Binder design against a Peptostreptococcus DUF1659 protein

The target is a DUF1659 domain-containing protein from Peptostreptococcus, possibly just one domain of it.

Target sequence: MVKVKETKVNYRARLKDGQGKDGKDKFAYVNIANIRTDAPDQDVYEVVNSILGLQEKPIDTIFKLESKELENEE

The starting design is an 87-residue minibinder: DEEKEISNAELFNKIKRIFKEVLDKEPISKKEIKFIKFLFKQAKKLLSFIEDDEDEDDDKSFLKIVKKIAKLLEKIIEKYKDEEEEQ

Modelled complex:
Amino acid sequence: MVKVKETKVNYRARLKDGQGKDGKDKFAYVNIANIRTDAPDQDVYEVVNSILGLQEKPIDTIFKLESKELENEE
Amino acid sequence: DEEKEISNAELFNKIKRIFKEVLDKEPISKKEIKFIKFLFKQAKKLLSFIEDDEDEDDDKSFLKIVKKIAKLLEKIIEKYKDEEEEQ
Repeated sequence: MVKVKETKVNYRARLKDGQGKDGKDKFAYVNIANIRTDAPDQDVYEVVNSILGLQEKPIDTIFKLESKELENEE
Repeated sequence: DEEKEISNAELFNKIKRIFKEVLDKEPISKKEIKFIKFLFKQAKKLLSFIEDDEDEDDDKSFLKIVKKIAKLLEKIIEKYKDEEEEQ
């Protein structure tokens, strides 16, 4: 029977970083590693917005990245 | 198009500069202290959501940066308490 051995959660914030020479939007990223799996999405989103709101680049998108390590246990 | 990653040190240095000016320059207003207390609560809450990985001993890790922000905010709150007691 396949079971989830471990779930890891990271967040990644995509910030607007102006435009490139070709006129396309440029982005910069902040990685927020090792968030507890039991942290409510709403709470994490709010605290990340609060902290990153202190810097100058506008937030474009916040990503929640969830990785599940699977294993086969009989 | 290459992805650019903002280092946590760059993020912290910008934030530190802003709040160091608050700490050094003026009496702290009630409006400022309400915001700073809110940010302190948010920083502490974020720290509670980060799992402490014993293999991460990097001064530039996001966990370490948020700890430094929380410490700076705490200093401002203590300054305000001292100013309030002088009235």

The site on the target includes a strand from F27 to I32, a loop from A33 to P40, and a helix from D43 to L54 followed by another loop. The binder pairs its N-terminal strand with the target's strand, lays its first two helices against the target's helix, and runs a loop alongside the target's N34 and R36.

All structures are computed, and so is every verdict on whether binding rises, falls or holds; nothing is measured. Substitutions are always in the binder, and each mutant is made from and compared with the incumbent, the best design so far.

1. D1T with I50M is expected to leave binding about the same, so the starting design remains the incumbent. Binder position 1 gives up a marginal contact with target K24, and methionine at 50 only grazes target A33, N34 and I35, as isoleucine does. Neither position seems to contribute much.

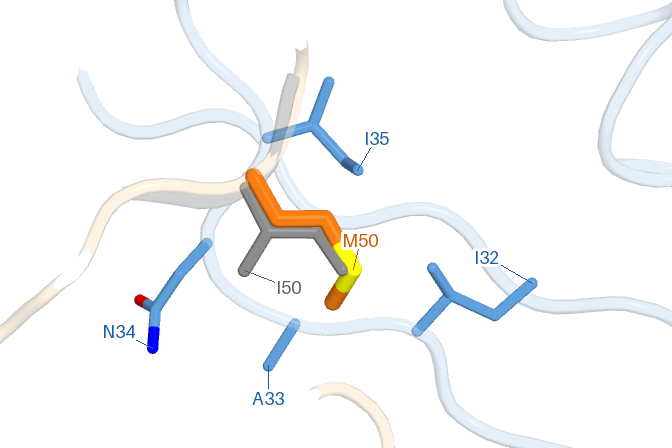
I50M beside target I32, A33, N34 and I35, with the old side chain gray, the new one orange and the target's residues blue. Throughout, dashed lines are the polar contacts of just the one model drawn; a bond that most other predictions lack is treated as absent in the text.

2. L39N with E56Q is expected to be a much stronger binder and becomes the incumbent. Asparagine keeps leucine's contact with target L54, binder position 56 drifts from target N34, and binder L46 now reaches target I51. A compact polar residue at 39 may let the helices sit closer, or removing a negative loop charge may help. The two effects cannot be separated.

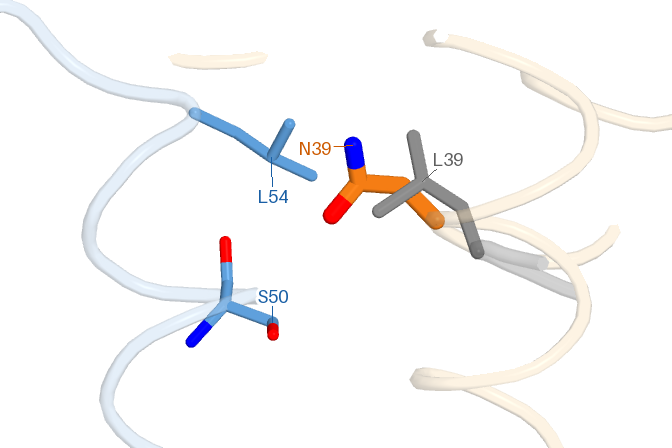
L39N with target S50 and L54.

3. E51A with E54P gives an expected weaker binder. Alanine keeps the backbone hydrogen bond to target N34 and adds contact there, while binder position 54 stays off the target. Binder L46 loses target I51. Removing the glutamate beside the target's positive R36 may be costly, though proline could also distort the loop.

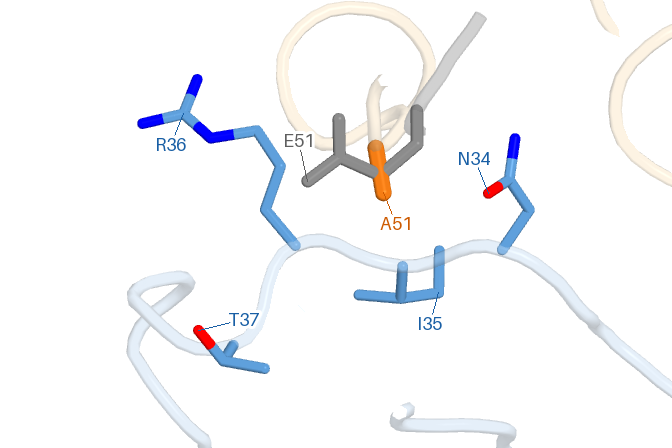
E51A with target N34, I35, R36 and T37.

4. Combining Q42S and F49L is also expected to weaken binding. Serine still hydrogen-bonds to target S50 but no longer rests against it. Leucine keeps the backbone bond to target R36 and contact with target A39, D43 and V44, but falls short of P40 and V47. Both side chains cover less of the target, and either could be responsible.

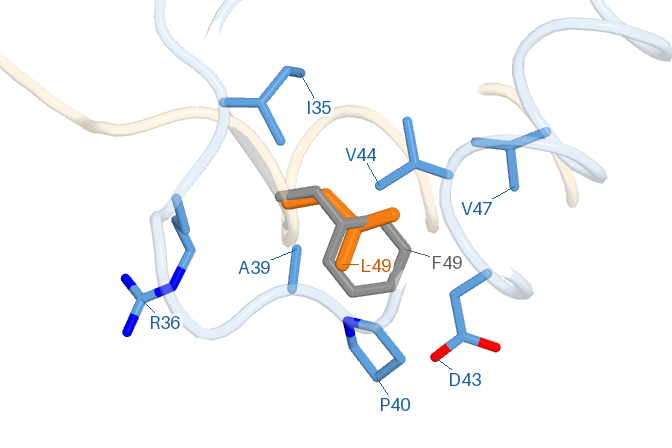
F49L among target R36, A39, P40, D43, V44 and V47.

5. F38L with N39L is expected to be a much weaker binder. Binder position 38 loses a faint contact with target S50, while the restored leucine at 39 touches both target S50 and L54. Binder Q42 loses its hydrogen bond to S50, and binder L46 and F49 lose target I51 and V47, respectively. Leucine may crowd this stretch, although F38L could share the blame.

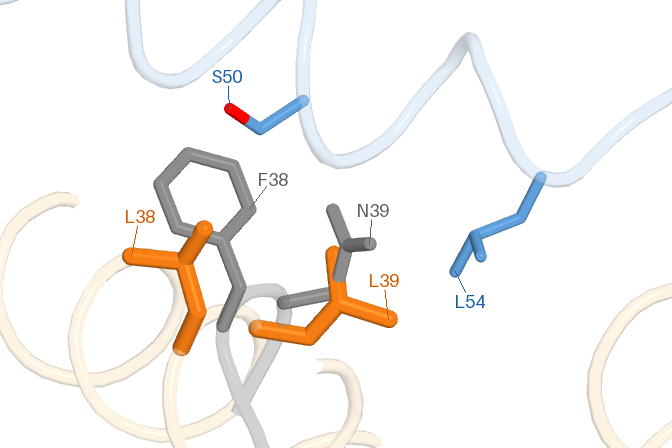
N39L and F38L with target S50 and L54.

6. For F35K with Q42F, the prediction is much weaker binding. Lysine abandons the hydrophobic contact that binder F35 makes with target L54. The new ring at 42 spreads over target E46, V47 and S50 but cannot hydrogen-bond, and binder N39 takes over as the partner of S50. That rearrangement apparently does not repay the losses.

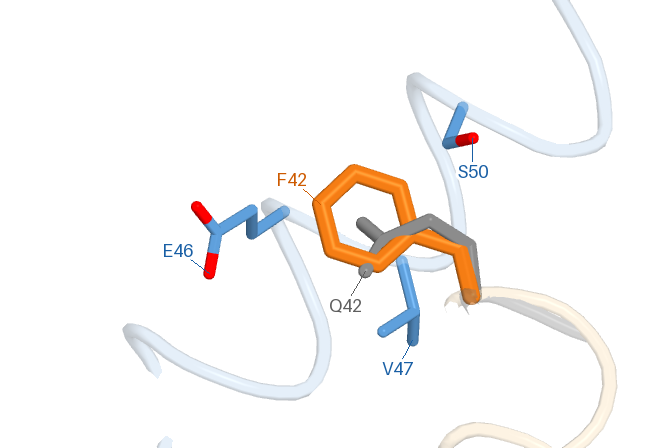
Q42F with target E46, V47 and S50.

7. K4G with E51A is expected to be a weaker binder. Glycine loses both the salt bridge to target D17 and the backbone bond to target Y29, and neighboring strand contacts loosen. Alanine at 51 again adds contact with target N34. Its presence in mutant 3 as well casts suspicion on E51A, but the frayed strand is another plausible cause.

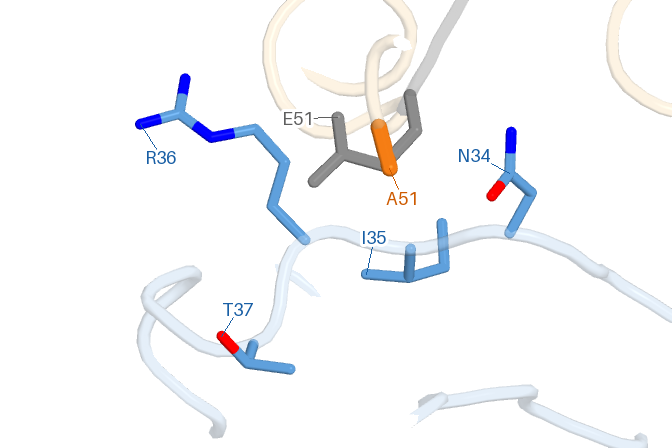
E51A beside target N34, I35, R36 and T37.

8. N8R with I50V lowers the expected binding strength. Arginine loses a glancing contact with target N31, and valine, like isoleucine, only skims the target's loop. The strand pairing shifts: binder E2 gains a backbone bond to target F27 and binder E3 a salt bridge to target R14, while binder K4 and E5 lose target D17 and N31. The new arrangement may be less favorable.

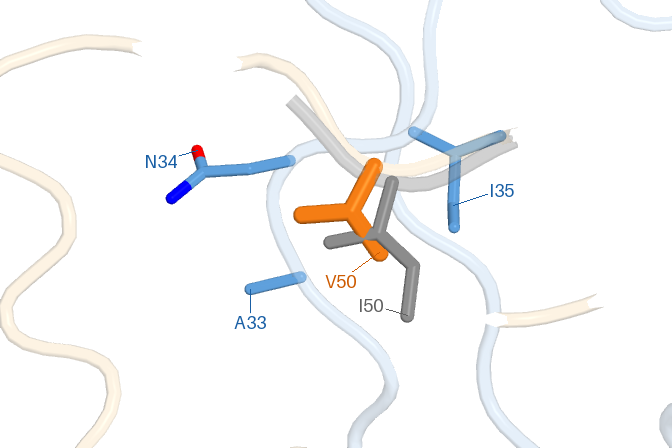
I50V with target A33, N34 and I35.

9. Q42S with F62L is expected to be a much weaker binder. Here serine makes no hydrogen bond to target S50 and hardly reaches the target's helix, and binder F49 loses target V47. Leucine at 62 still meets target I32. Serine is probably too short to replace glutamine reliably, though the smaller residue at 62 may also unsettle the binder's own packing.

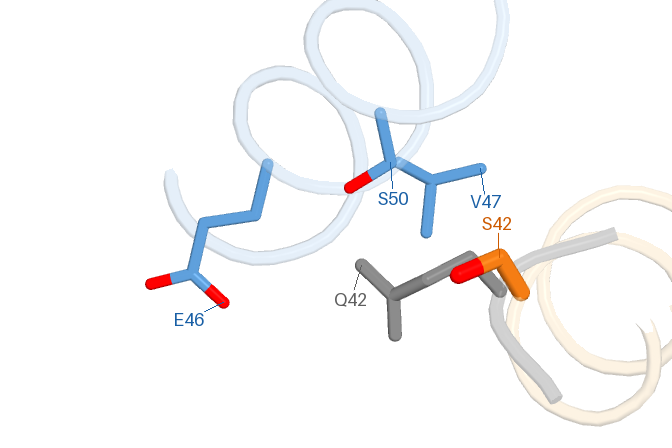
Q42S with target E46, V47 and S50.

10. K14L and I15Y together yield an expected weaker binder. Leucine removes a like-charge approach to target K57, but also the salt bridge to target E56. Tyrosine keeps contact with target L54, adds I51 and Q55, and hydrogen-bonds to the backbone of I51, while binder L11 shifts from target L52 to V30. The lost ion pair or the ring's bulk may outweigh these gains.

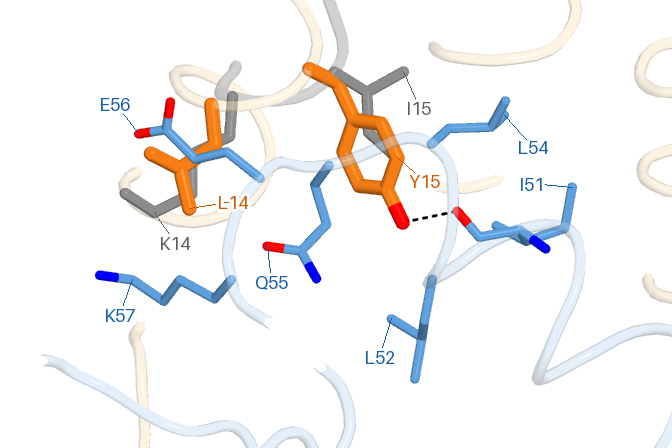
I15Y and K14L with target I51, L52, L54, Q55, E56 and K57.

11. R17K with N39F is expected to bind much more weakly. Binder position 17 has no lasting target contact with either residue. Phenylalanine at 39 extends from target L54 to S50 and I51, yet binder F49 loses target V47, as in mutant 5. This supports the inference that a large hydrophobic residue at 39 props the helices apart.

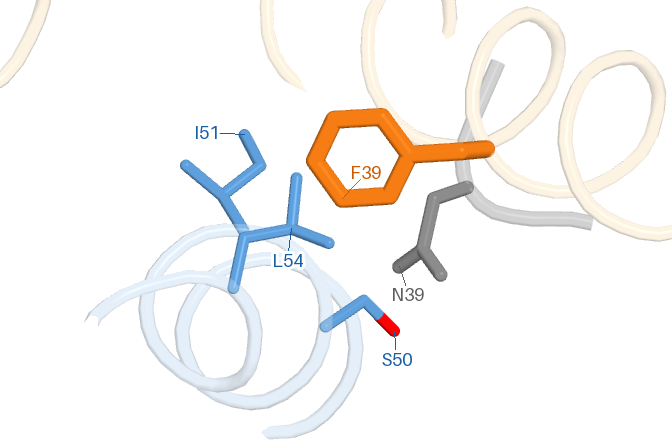
N39F with target S50, I51 and L54.

12. N8T with E51L is expected to be a weaker binder. Threonine loses the slight contact with target N31, and binder K4 loses its salt bridge to target D17. Leucine at 51 keeps the backbone bond and lies against target N34 and R36. As with alanine, extra contact brings no benefit, consistent with a preference for an acid near R36, though no mutant isolates this.

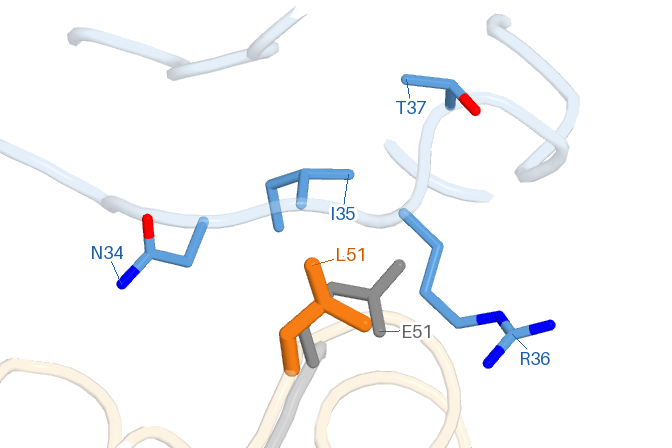
E51L with target N34, I35, R36 and T37.

13. With E3L and F49V, much weaker binding is expected. Leucine at 3 broadens its contact from target Y29 to include F27 and A28. Valine keeps the backbone bond to target R36 and touches target A39 and V44, but loses P40, D43 and V47. A short, branched side chain probably leaves this pocket underfilled.

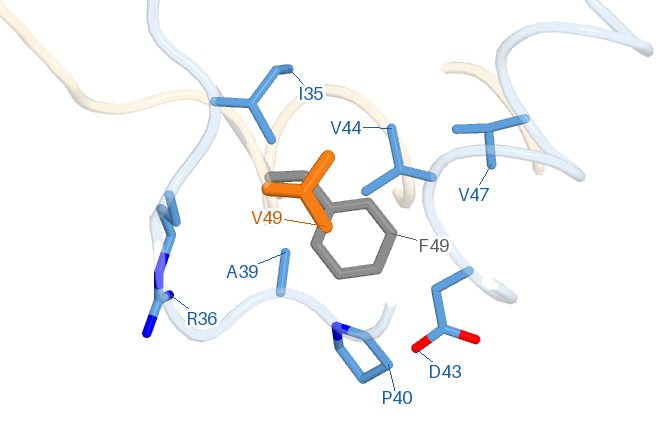
F49V among target R36, A39, P40, D43, V44 and V47.

14. Q42M with F49D is expected to be a much weaker binder. The complex cannot be modelled with confidence, so its contacts are unknown. On chemical grounds, methionine is a poor substitute for glutamine's hydrogen bond to target S50, and aspartate would put a negative charge in a largely hydrophobic pocket beside target D43.

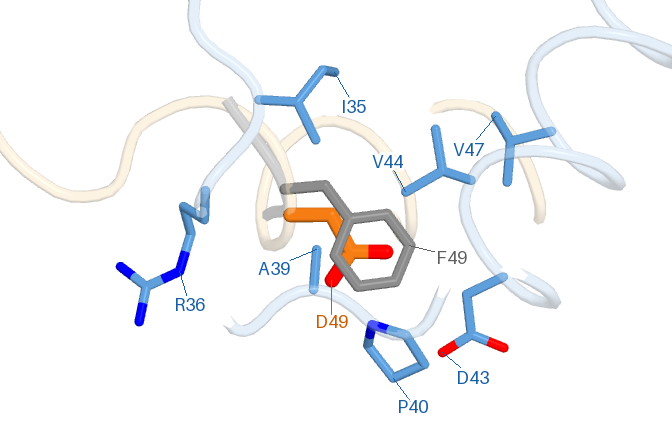
F49D with target R36, A39, P40, D43, V44 and V47.

15. E5R with Q42L brings a large drop in expected binding. Arginine loses the salt bridge to target R12, whose charge it now shares, and the hydrogen bond to target N31. Leucine touches target S50 without bonding to it, and binder F49 loses target V47. Each substitution removes a polar pairing, so either may explain the drop.

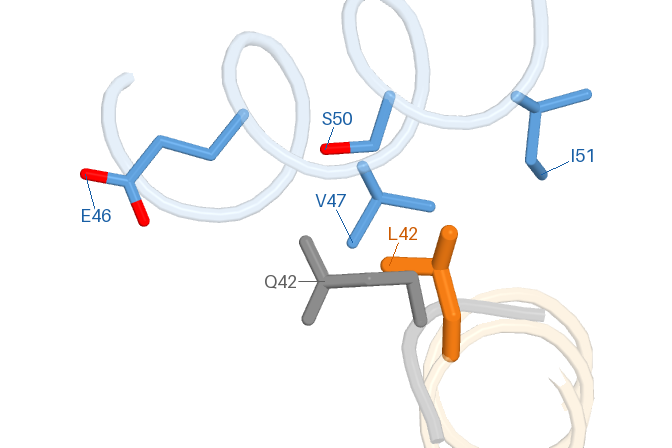
Q42L with target E46, V47, S50 and I51.

16. K4G with F49L is expected to bind about as well as the incumbent, which stays. Glycine loses the salt bridge to target D17 but this time keeps the backbone bond to target Y29. Leucine again misses target P40 and V47 while holding the rest of the pocket. Both substitutions appear tolerable, which points toward Q42S in mutant 4 and E51A in mutant 7.

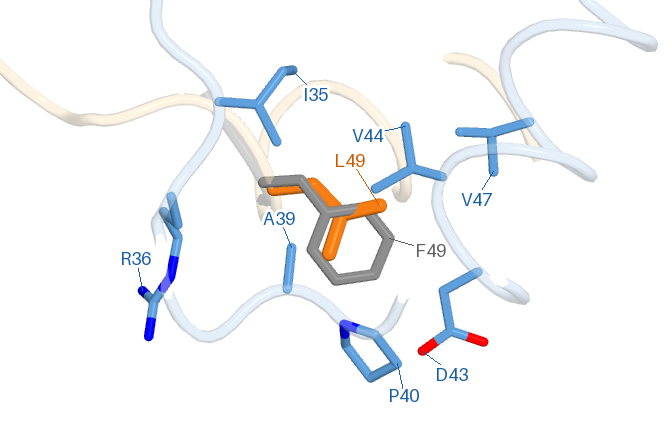
F49L with target R36, A39, P40, D43, V44 and V47.

17. I18R with L47A is expected to be a stronger binder and becomes the incumbent, retaining L39N and E56Q. Where isoleucine only rests against target Q55, arginine hydrogen-bonds to the backbone of target L54 and Q55 and lies against L54. Binder I15 gains target Q55, and binder I50 gains target N34. Arginine plausibly satisfies exposed carbonyls at the end of the target's helix. Binder position 47 has no lasting target contact, but L47A could contribute indirectly.

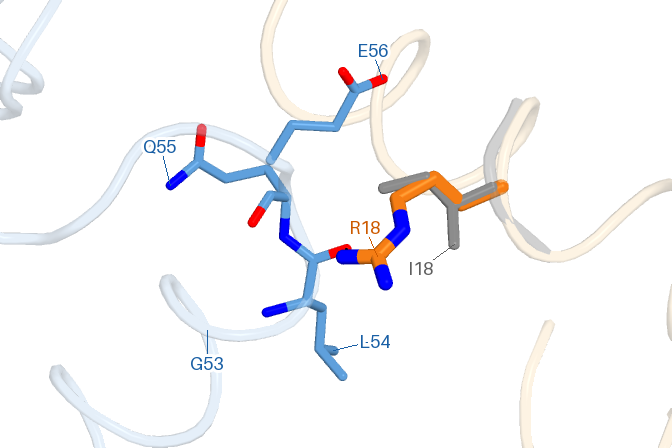
I18R with target G53, L54, Q55 and E56.

18. I50M with E85V leaves expected binding essentially unchanged, and the incumbent stays. Contact from binder position 50 moves from target N34 to I35, while position 85 remains off the interface. Binder F49 gains target P40, and binder E3 loses its salt bridge to target R12. As in mutant 1, methionine seems an even exchange at 50.

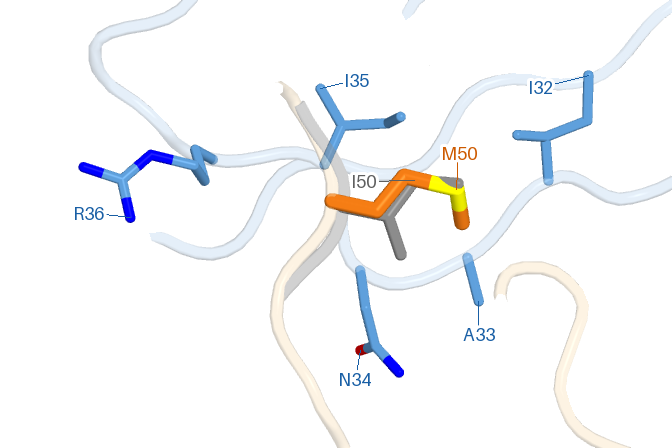
I50M with target I32, A33, N34, I35 and R36.

19. K4G with K45R is expected to be neither a stronger nor a weaker binder, and is not adopted. Glycine keeps the backbone bond to target Y29, shedding the salt bridge to target D17, the contact with A28 and a repulsive approach to K57. Arginine at 45 keeps target D43 and V47 and adds a salt bridge to target E46. The changes may be individually small or may cancel.

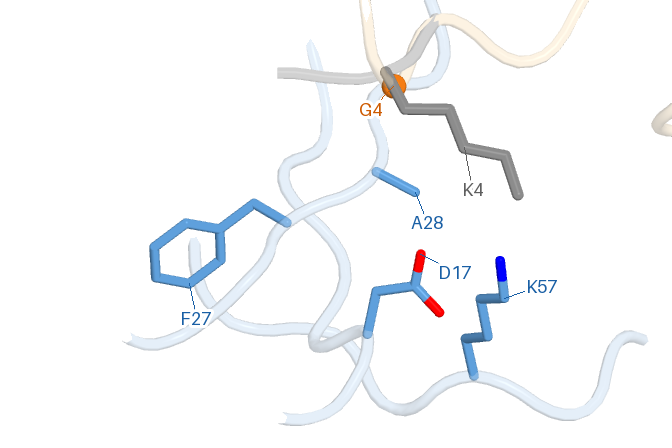
K4G with target D17, F27, A28 and K57.

The best design is mutant 17, which carries I18R, L39N, L47A and E56Q. It is expected to be a much stronger binder than the starting design, and its interface is predicted with confidence.

Final sequence: DEEKEISNAELFNKIKRRFKEVLDKEPISKKEIKFIKFNFKQAKKLASFIEDDEDQDDDKSFLKIVKKIAKLLEKIIEKYKDEEEEQ

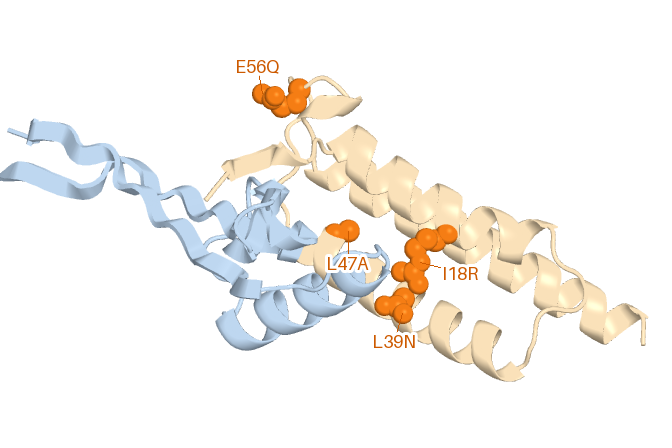
The final complex, with the target pale blue, the binder pale orange and the side chains that differ from the start as orange spheres.

Because every mutant pairs two substitutions, preferences at single positions remain inferences. Along the target's helix, the predictions favor a hydrophobic surface with a few well-placed polar residues. Binder I15, F19 and F35 surround target L54, and binder L46 meets target V47 and I51. Among these, the favored polar residues are a compact asparagine at 39, a glutamine at 42 that bonds to target S50, and an arginine at 18 that reaches the backbone of target L54 and Q55. Binder position 49 needs a sizable hydrophobic side chain for the pocket around target A39 and V44, with phenylalanine reaching furthest and leucine tolerated. A basic residue at 45 complements target D43.

Along the target's strand and loop, the predictions favor keeping the backbone bonds from binder positions 4 and 6 to target Y29, from 49 to target R36, and from 51 to target N34. Glutamate is favored at binder positions 5 and 51, near target R12 and R36, respectively. The lysine side chain at 4 appears dispensable if the strand stays paired, and position 50 accepts isoleucine or methionine.

The predictions disfavor large hydrophobic residues at binder position 39, every replacement tried at 42, valine or aspartate at 49, lysine at 35 and charge reversal at 5. Added contact is a poor guide by itself, since several mutants that touch more of the target locally are expected to be weaker binders.